Antibody Fv designs against a STAS/SEC14 domain-containing protein

The target was a STAS/SEC14 domain-containing protein from Colwelliaceae. Its site was a mostly helical surface, with exposed hydrophobic and amide side chains between an acidic patch and a group of lysines.

Target sequence: MGEHGTYSVLLEGELLNINLSGMFNDLATNSLCQLIEAQIESLNGQRFFILLNCIDYQGSTPEAHDISNQHALWLKQQNCVASAIVYKQNFYFNIAKSQQPALSKSKKRKEFFNMQAAKGWLVSLF

Starting Fv: VH: QVQLVQSGAEVKKPGASVKVSCKAFGYTFTSYFMHWVRQAPGQGLEWVGWIRPYDGRTNYAQKFQGRVTMTRDTSISTAYMELSRLRSDDTAVYYCARPGKNELPLDIWGQGTMVTVSS VL: DIQMTQSPSSVSASVGDRVTIACRASESIDNDLNWYQQRPGKAPQLLIYAASTLESGVPSRFSGSGSGTDFTLTINSLQPEDFATYYCQQDYLSPQTFGGGTKLEIK

Co-folded model of the target and the binder:
Amino acid sequence: MGEHGTYSVLLEGELLNINLSGMFNDLATNSLCQLIEAQIESLNGQRFFILLNCIDYQGSTPEAHDISNQHALWLKQQNCVASAIVYKQNFYFNIAKSQQPALSKSKKRKEFFNMQAAKGWLVSLF
Amino acid sequence: QVQLVQSGAEVKKPGASVKVSCKAFGYTFTSYFMHWVRQAPGQGLEWVGWIRPYDGRTNYAQKFQGRVTMTRDTSISTAYMELSRLRSDDTAVYYCARPGKNELPLDIWGQGTMVTVSS
Amino acid sequence: DIQMTQSPSSVSASVGDRVTIACRASESIDNDLNWYQQRPGKAPQLLIYAASTLESGVPSRFSGSGSGTDFTLTINSLQPEDFATYYCQQDYLSPQTFGGGTKLEIK
Repeated sequence: MGEHGTYSVLLEGELLNINLSGMFNDLATNSLCQLIEAQIESLNGQRFFILLNCIDYQGSTPEAHDISNQHALWLKQQNCVASAIVYKQNFYFNIAKSQQPALSKSKKRKEFFNMQAAKGWLVSLF
Repeated sequence: QVQLVQSGAEVKKPGASVKVSCKAFGYTFTSYFMHWVRQAPGQGLEWVGWIRPYDGRTNYAQKFQGRVTMTRDTSISTAYMELSRLRSDDTAVYYCARPGKNELPLDIWGQGTMVTVSS
Repeated sequence: DIQMTQSPSSVSASVGDRVTIACRASESIDNDLNWYQQRPGKAPQLLIYAASTLESGVPSRFSGSGSGTDFTLTINSLQPEDFATYYCQQDYLSPQTFGGGTKLEIK
């Protein structure tokens, strides 16, 4: 079975930009988490921020959630100062909290419904 | 009932290697990290590292880098820690320990495995 | 790495006493501080996590407090089973680290 769900990960200075689209299975989620972990490790303990774009995110399988939750536990011990997560509003209000992707963990975490507001908030914390 | 059962005591000479096992019962093995912590006689607790059984990713304390290898066999829900080029100061009880699901505190501990390194 | 310093290294006390054990982190760890109890010849057991939350089954005479760099474990009205060694541990940043331990002995 191949990967389901598409993503991009881009580290720009201290800002880790993550974009998710579609429905994620375990294979795609594992590949995504490995890429995120490699990017964070390249910082050698330097602080960073996460901007997680979930506007086109449509959910994950139970196996995928198990992987992302373990990634989040790993992430909790990394030097992430703040994370902003952006959802499509109707998706956010229609899903259980356990169905949200566990791809960010930080001392300050805030949820948004548009990218501009999310990025503005993170930049204000630089 | 959730528990961790470790292999029996080992006596080794300096320069040898030891491999300690930790068999998990009562939970989904691949959903939890497994940590290894050691304690020399009369001394405090020292973190050795962890393994993530899902993908086998490891993280080792710097002191053990290059001498420790952590592996697992998911078909028998067992984690392993191998320590090579043993020295007398590696004499310790070695514990495996599991955190809670999606948690960091170590809430389940194995009974410990005494490894004695002596000439 | 974040260094954890416990004090005192040992304490002598009597049953019924109140005991306080200190733990200091070399940099802020918010409230990501755990306490473990180790009775002689036994594996450690999780006692308190997140600085102040008691693990299930832990008697209420145990309490934890603090945030940032300074933390305390308090045992009210010591019982015979409380004579053990206590370890703090941070899980705020990798690698997680333990304090050196505090041995609580009967006077």

HC and LC mark the binder's heavy and light chains, each numbered sequentially rather than by an antibody scheme. Each design was made from, and compared with, the best so far, called the reference. All structures were computed, and the effects of mutations were inferred from those predictions rather than measured.

The first design carried HC R57->K/P99->L/N102->D; relative to the starting reference, predicted binding stayed about the same. Lysine at HC 57 kept arginine's salt bridges to target E37 and E41. HC L99 only grazed target Q77, and HC D102 gave up asparagine's packing against target N69. HC F33 gained contact with target W74, while HC S31 and K101 lost their bonds to target D66. The reference was kept.

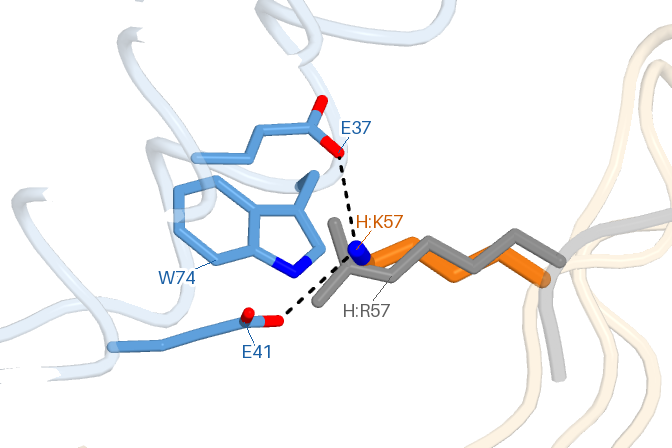
HC R57->K beside target E37, E41 and W74, with the old side chain gray, the new one orange and target residues blue. Throughout, dashed lines are the polar contacts of just the one model drawn; the text goes by what most predictions agree on, which may be fewer bonds.

The predicted binding call for HC Y54->F/LC S94->L/LC Q96->R was a large loss. HC Y54 had rested against target N30 and I67, and LC S94 had shared a backbone hydrogen bond with target Q77. The variant could not be placed reliably, so crowding by larger side chains near target Q77 was only a possible cause.

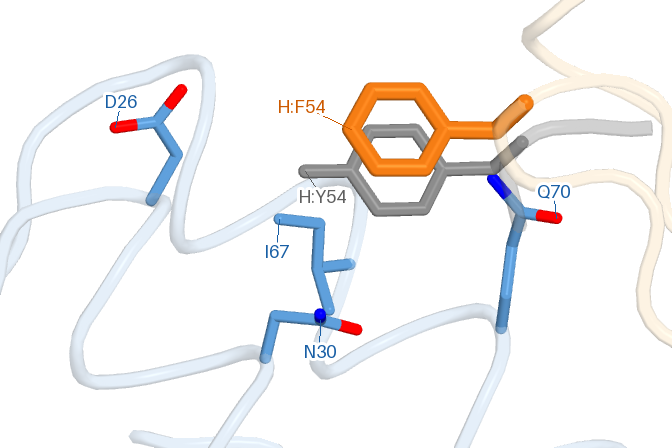
HC Y54->F laid onto the reference pose, near target D26, N30, I67 and Q70.

Introducing HC R52->K/LC D91->H/LC S94->T brought a steep decline in modelled binding. HC R52 had formed a salt bridge with target E37, and both LC residues had hydrogen-bonded to target Q77. Lysine preserved the charge but not arginine's broad hydrogen-bonding group. No dependable pose emerged to show which change mattered.

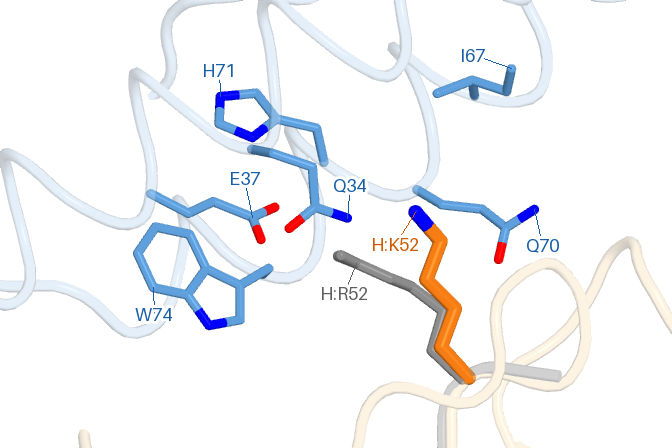
HC R52->K laid onto the reference pose, near target E37, Q70 and W74.

In the binder, HC W50->L/HC D55->L/HC E103->M/LC Q96->H gave a much lower predicted affinity. Leucine at HC 50 lost the tryptophan's contact with target W74, and leucine at HC 55 traded a hydrogen bond to target Q34 for packing against target N30. The other two positions stayed marginal. HC L104 also came away from target K76 and Q77, suggesting a loosened interface centre.

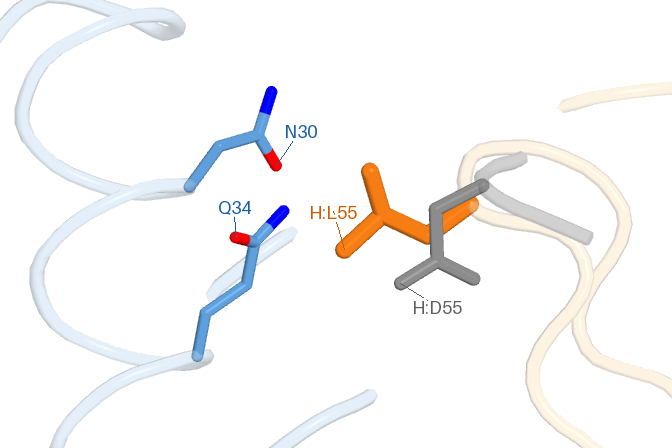
HC D55->L beside target N30 and Q34.

HC Y54->N/HC L104->W/LC L93->P weakened predicted binding. The small asparagine lost tyrosine's packing against target N30 and I67. Tryptophan at HC 104 still met target L73 and Q77, but no longer K76. On either side of the new proline, LC Y92 lost target K107, and LC D91 and S94 lost their hydrogen bonds to target Q77, perhaps because the loop was distorted or pushed away.

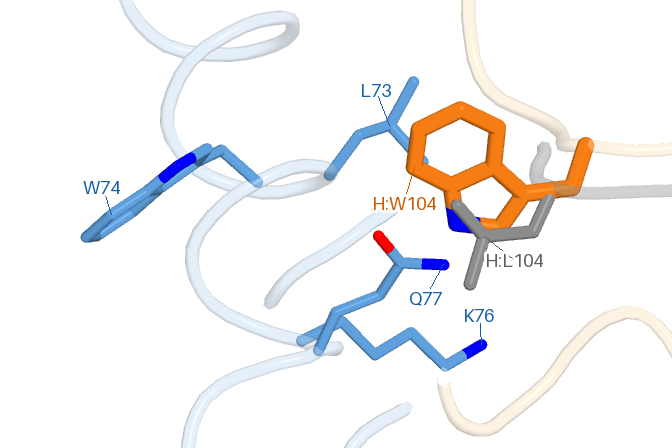
HC L104->W among target L73, W74, K76 and Q77.

The next design carried HC S31->N/HC N102->D/LC Q96->R; relative to the reference, computed binding deteriorated sharply. HC S31 had hydrogen-bonded to target D66, and HC N102 had lain against target N69. The new contacts were too uncertain to read. Both designs with LC R96 had now ended this way, which cast suspicion on that arginine without isolating it.

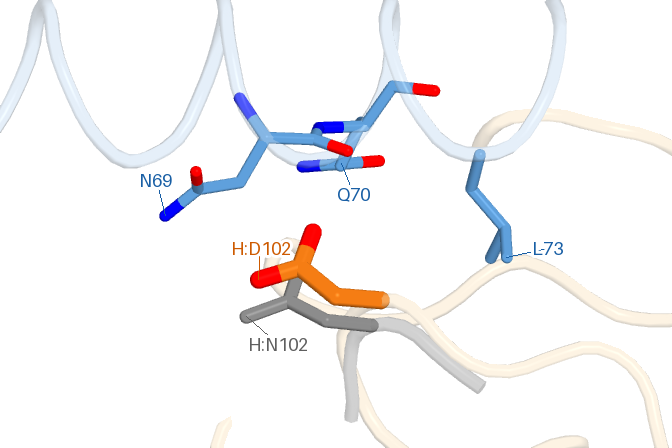
HC N102->D laid onto the reference pose, near target N69, Q70 and L73.

For HC R57->K/E103->L/L104->A, the prediction was a loss of binding. HC K57 kept both salt bridges, and HC 103 remained at the fringe of the interface. Alanine at HC 104, however, reached none of the surface that leucine had covered on target L73, K76 and Q77. That missing nonpolar contact was the likeliest explanation.

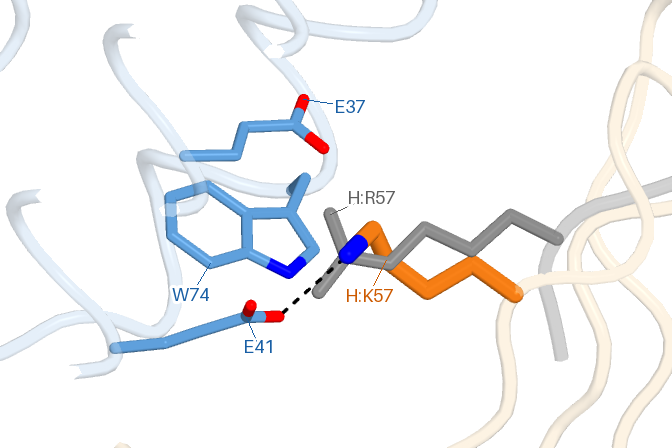
HC R57->K near target E37, E41 and W74.

Introducing HC S31->T/D55->S/N102->D produced a decline in expected binding. HC 31 and 55 exchanged their hydrogen bonds to target D66 and Q34 for simple packing. HC D102 gained a hydrogen bond to target N69 and contact with target P101, but HC T30 lost its bond to target Q70, and HC F33 left target Q70 and L73. The losses apparently outweighed the gains.

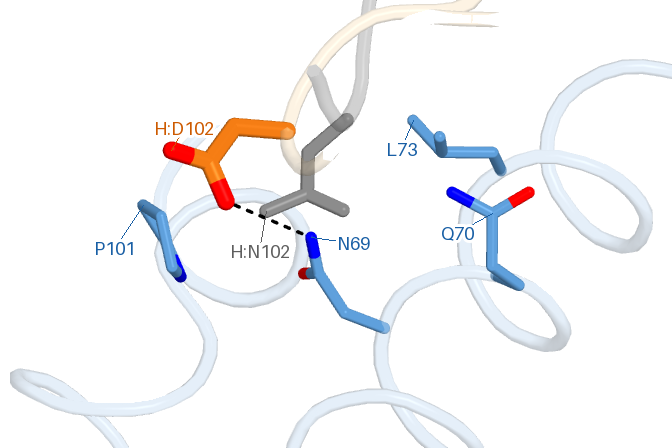
HC N102->D beside target N69, Q70, L73 and P101.

With HC R52->E/HC R57->N/HC L104->T/LC S94->P, predicted affinity was severely compromised. The complex had no trustworthy arrangement, but the chemistry suggested a reason. Both arginines facing the acidic patch at target E37 and E41 were gone, one replaced by a repelling charge. HC 104 also lost hydrophobic bulk, and proline constrained a backbone that had bonded to target Q77.

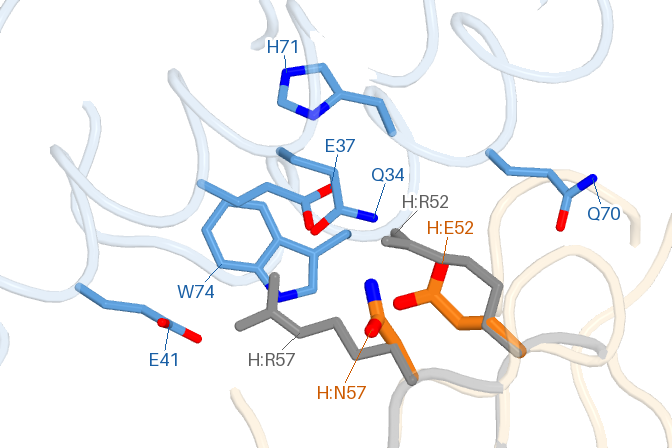
HC R52->E/R57->N laid onto the reference pose, near target Q34, E37, E41 and W74.

HC T30->R/HC W50->L/HC R57->T/LC D91->L greatly weakened modelled binding. The mutations removed the aromatic partner of target W74 and a positive charge facing target E37 and E41, and altered residues that had bonded to target Q70 and Q77. With the variant's placement unresolved, their contributions could not be separated.

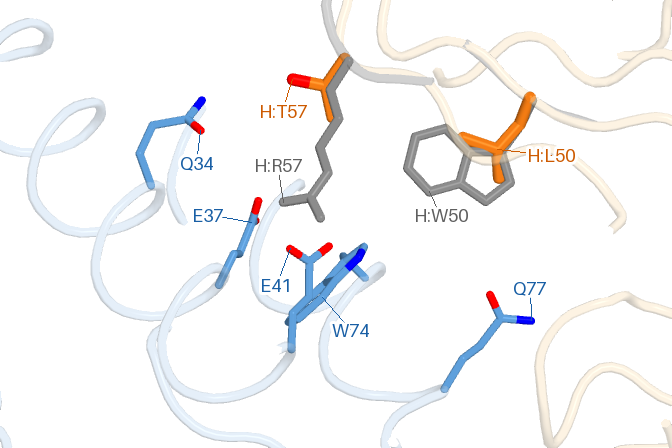
HC R57->T/W50->L laid onto the reference pose, near target E37, E41, W74 and Q77.

Another design carried HC W50->A/HC E103->M/HC L104->E/LC Q96->N; against the reference, predicted binding deteriorated. Glutamate at HC 104 stayed against target L73 and added salt bridges to target K76 and K105, but left Q77. Meanwhile HC A50 could not reach target W74, HC S31 lost its bond to target D66, and HC D55 sat near the like-charged target E37. The new ion pairs seemingly did not compensate.

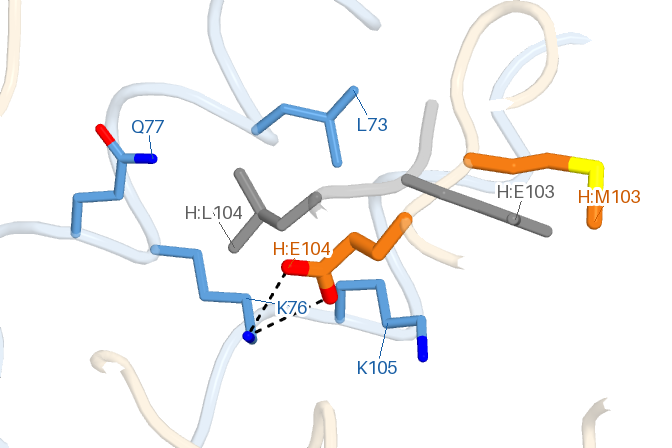
HC L104->E/E103->M among target L73, K76, Q77 and K105.

The predicted binding call for HC R57->K/K101->R/N102->D was a gain, and this design became the reference. HC K57 held both salt bridges and added contact with target W74. HC R101 kept the salt bridge to target D66 and added a backbone hydrogen bond to target N69. HC D102 hydrogen-bonded to target N69 and K105 and touched target P101. The first design had shared two of these mutations, so the difference lay in having HC R101, retaining HC P99, or both.

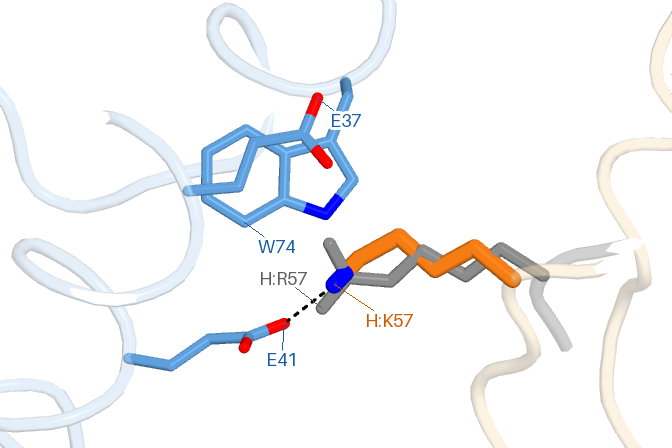
HC R57->K with target E37, E41 and W74.

Introducing HC H35->Y/HC P99->L/HC G100->S/LC N31->D brought an improvement in computed binding, and all four were carried forward. None of the old residues had touched the target consistently. The longer HC Y35 now hydrogen-bonded to target Q77, and LC D31 paired with target K107, while HC L99 and S100 made little or no contact. HC D102 exchanged its hydrogen bonds to target N69 and K105 for a salt bridge to K105 and a backbone bond to K76. Better charge matching with the target's lysines plausibly helped.

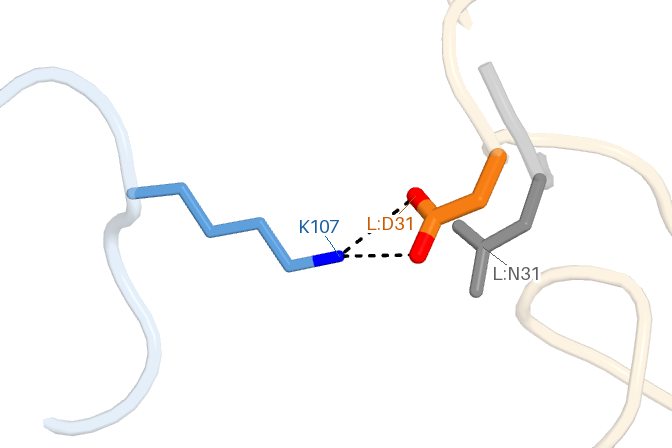
LC N31->D beside target K107.

Added to this reference, HC S31->T/HC L104->Y/LC S94->Q gave a far lower predicted affinity. The pose shifted. HC T31 lost serine's bond to target D66, the bulkier HC Y104 lost target Q77, and LC Q94 made new bonds to target Q77 and N79. HC T30 and F33 came off target Q70, and HC Y54 off target I67, suggesting that the larger side chains did not fit the original orientation.

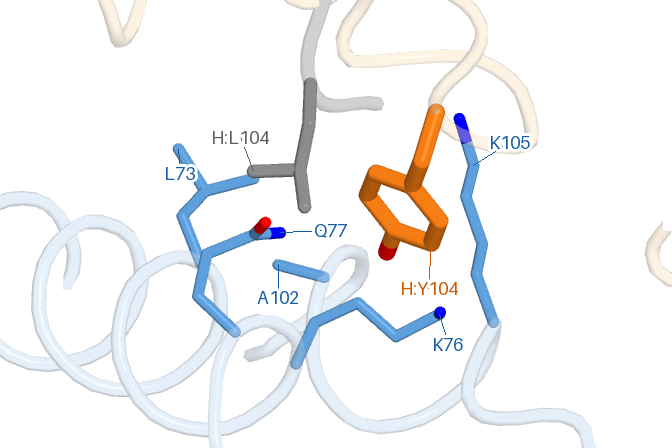
HC L104->Y among target L73, K76, Q77, A102 and K105.

HC E103->L/LC Y92->K/LC Q96->T strengthened predicted binding and became the reference. The contacts did not explain this well. Leucine kept glutamate's packing against target K105 but gave up a salt bridge to target K76, LC K92 approached the like-charged target K108, and LC T96 lost a faint contact with target Q77. Leucine may have been easier to bury against the nonpolar stem of a lysine.

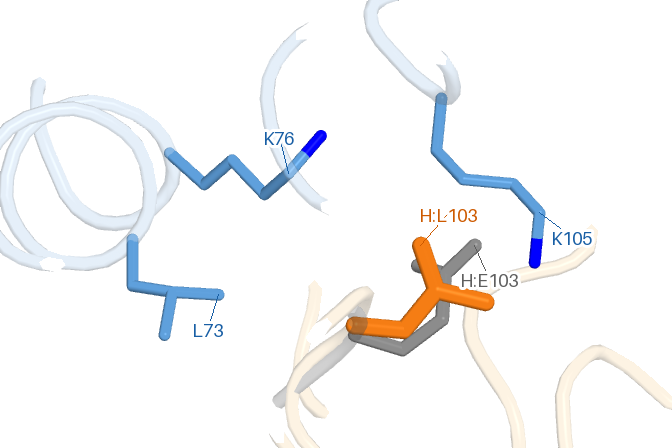
HC E103->L beside target L73, K76 and K105.

HC Y35->H/R101->K/L103->E restored three starting residues; relative to the reference, modelled binding deteriorated greatly. Local contacts gave little reason, since HC K101 matched arginine's bonds and HC E103 formed salt bridges with target K76 and K105. Elsewhere, HC F33 lost target W74, HC W50 lost its hydrogen bond to target Q77, and HC D102 lost its salt bridge to target K105, possibly through competition with the neighbouring glutamate.

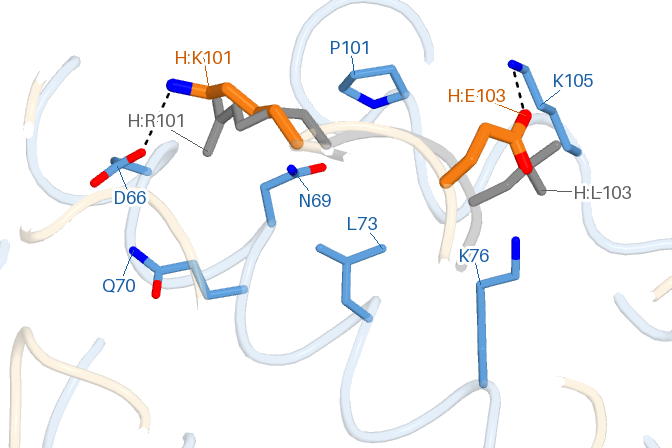
HC R101->K/L103->E near target D66, N69, K76 and K105.

For HC Y35->Q/K57->L/D102->V, the prediction was essentially no change in binding, and the reference stayed. HC Q35 dropped a marginal contact with target Q77, and HC L57 lost the salt bridges to target E37 and E41. HC V102 lay against target P101 and K105, perhaps replacing an ion pair with nonpolar contact. HC F33 and W50 lost the same contacts as in the preceding design, so those losses alone were unlikely to explain its fall.

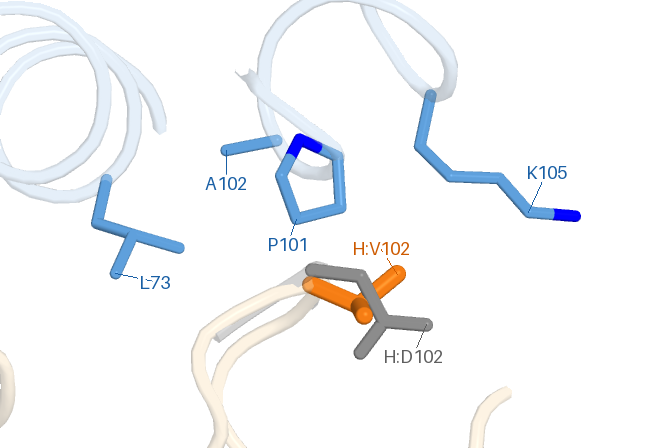
HC D102->V among target L73, P101, A102 and K105.

The best design overall combined HC H35->Y/R57->K/P99->L/G100->S/K101->R/N102->D/E103->L with LC N31->D/Y92->K/Q96->T. It was predicted to bind far better than the start, with a confidently modelled interface.

Final Fv: VH: QVQLVQSGAEVKKPGASVKVSCKAFGYTFTSYFMYWVRQAPGQGLEWVGWIRPYDGKTNYAQKFQGRVTMTRDTSISTAYMELSRLRSDDTAVYYCARLSRDLLPLDIWGQGTMVTVSS VL: DIQMTQSPSSVSASVGDRVTIACRASESIDDDLNWYQQRPGKAPQLLIYAASTLESGVPSRFSGSGSGTDFTLTINSLQPEDFATYYCQQDKLSPTTFGGGTKLEIK

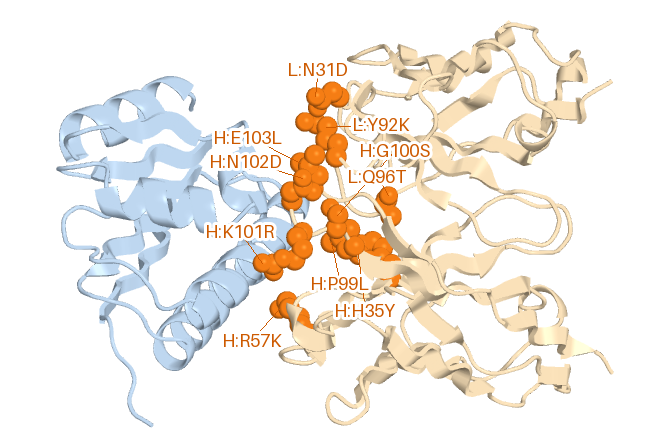
The final complex, with the target pale blue, the binder pale orange and side chains that differ from the start as orange spheres.

The predictions favored a hydrophobic centre, with aromatic HC F33, W50 and Y54 and a medium-sized HC L104 covering target I67, Q70, L73, W74 and Q77. Around it they favored hydrogen bonds from HC T30, S31 and D55 to target Q70, D66 and Q34, respectively. The preferred rim had complementary charges: HC R52 and R101 facing target E37 and D66, HC D102 facing target K105, and LC D31 and D32 facing target K107. More salt bridges were not always better, since the best design had leucine at HC 103, and nonpolar residues at HC 57 and 102 were tolerated together.

The predictions argued against shrinking HC W50, replacing HC R52 or L104, disturbing HC S31, Y54 or D55, changing LC D91 or S94 near target Q77, and placing arginine at LC 96. Every design changed several residues at once, so these preferences remained inferences from combinations.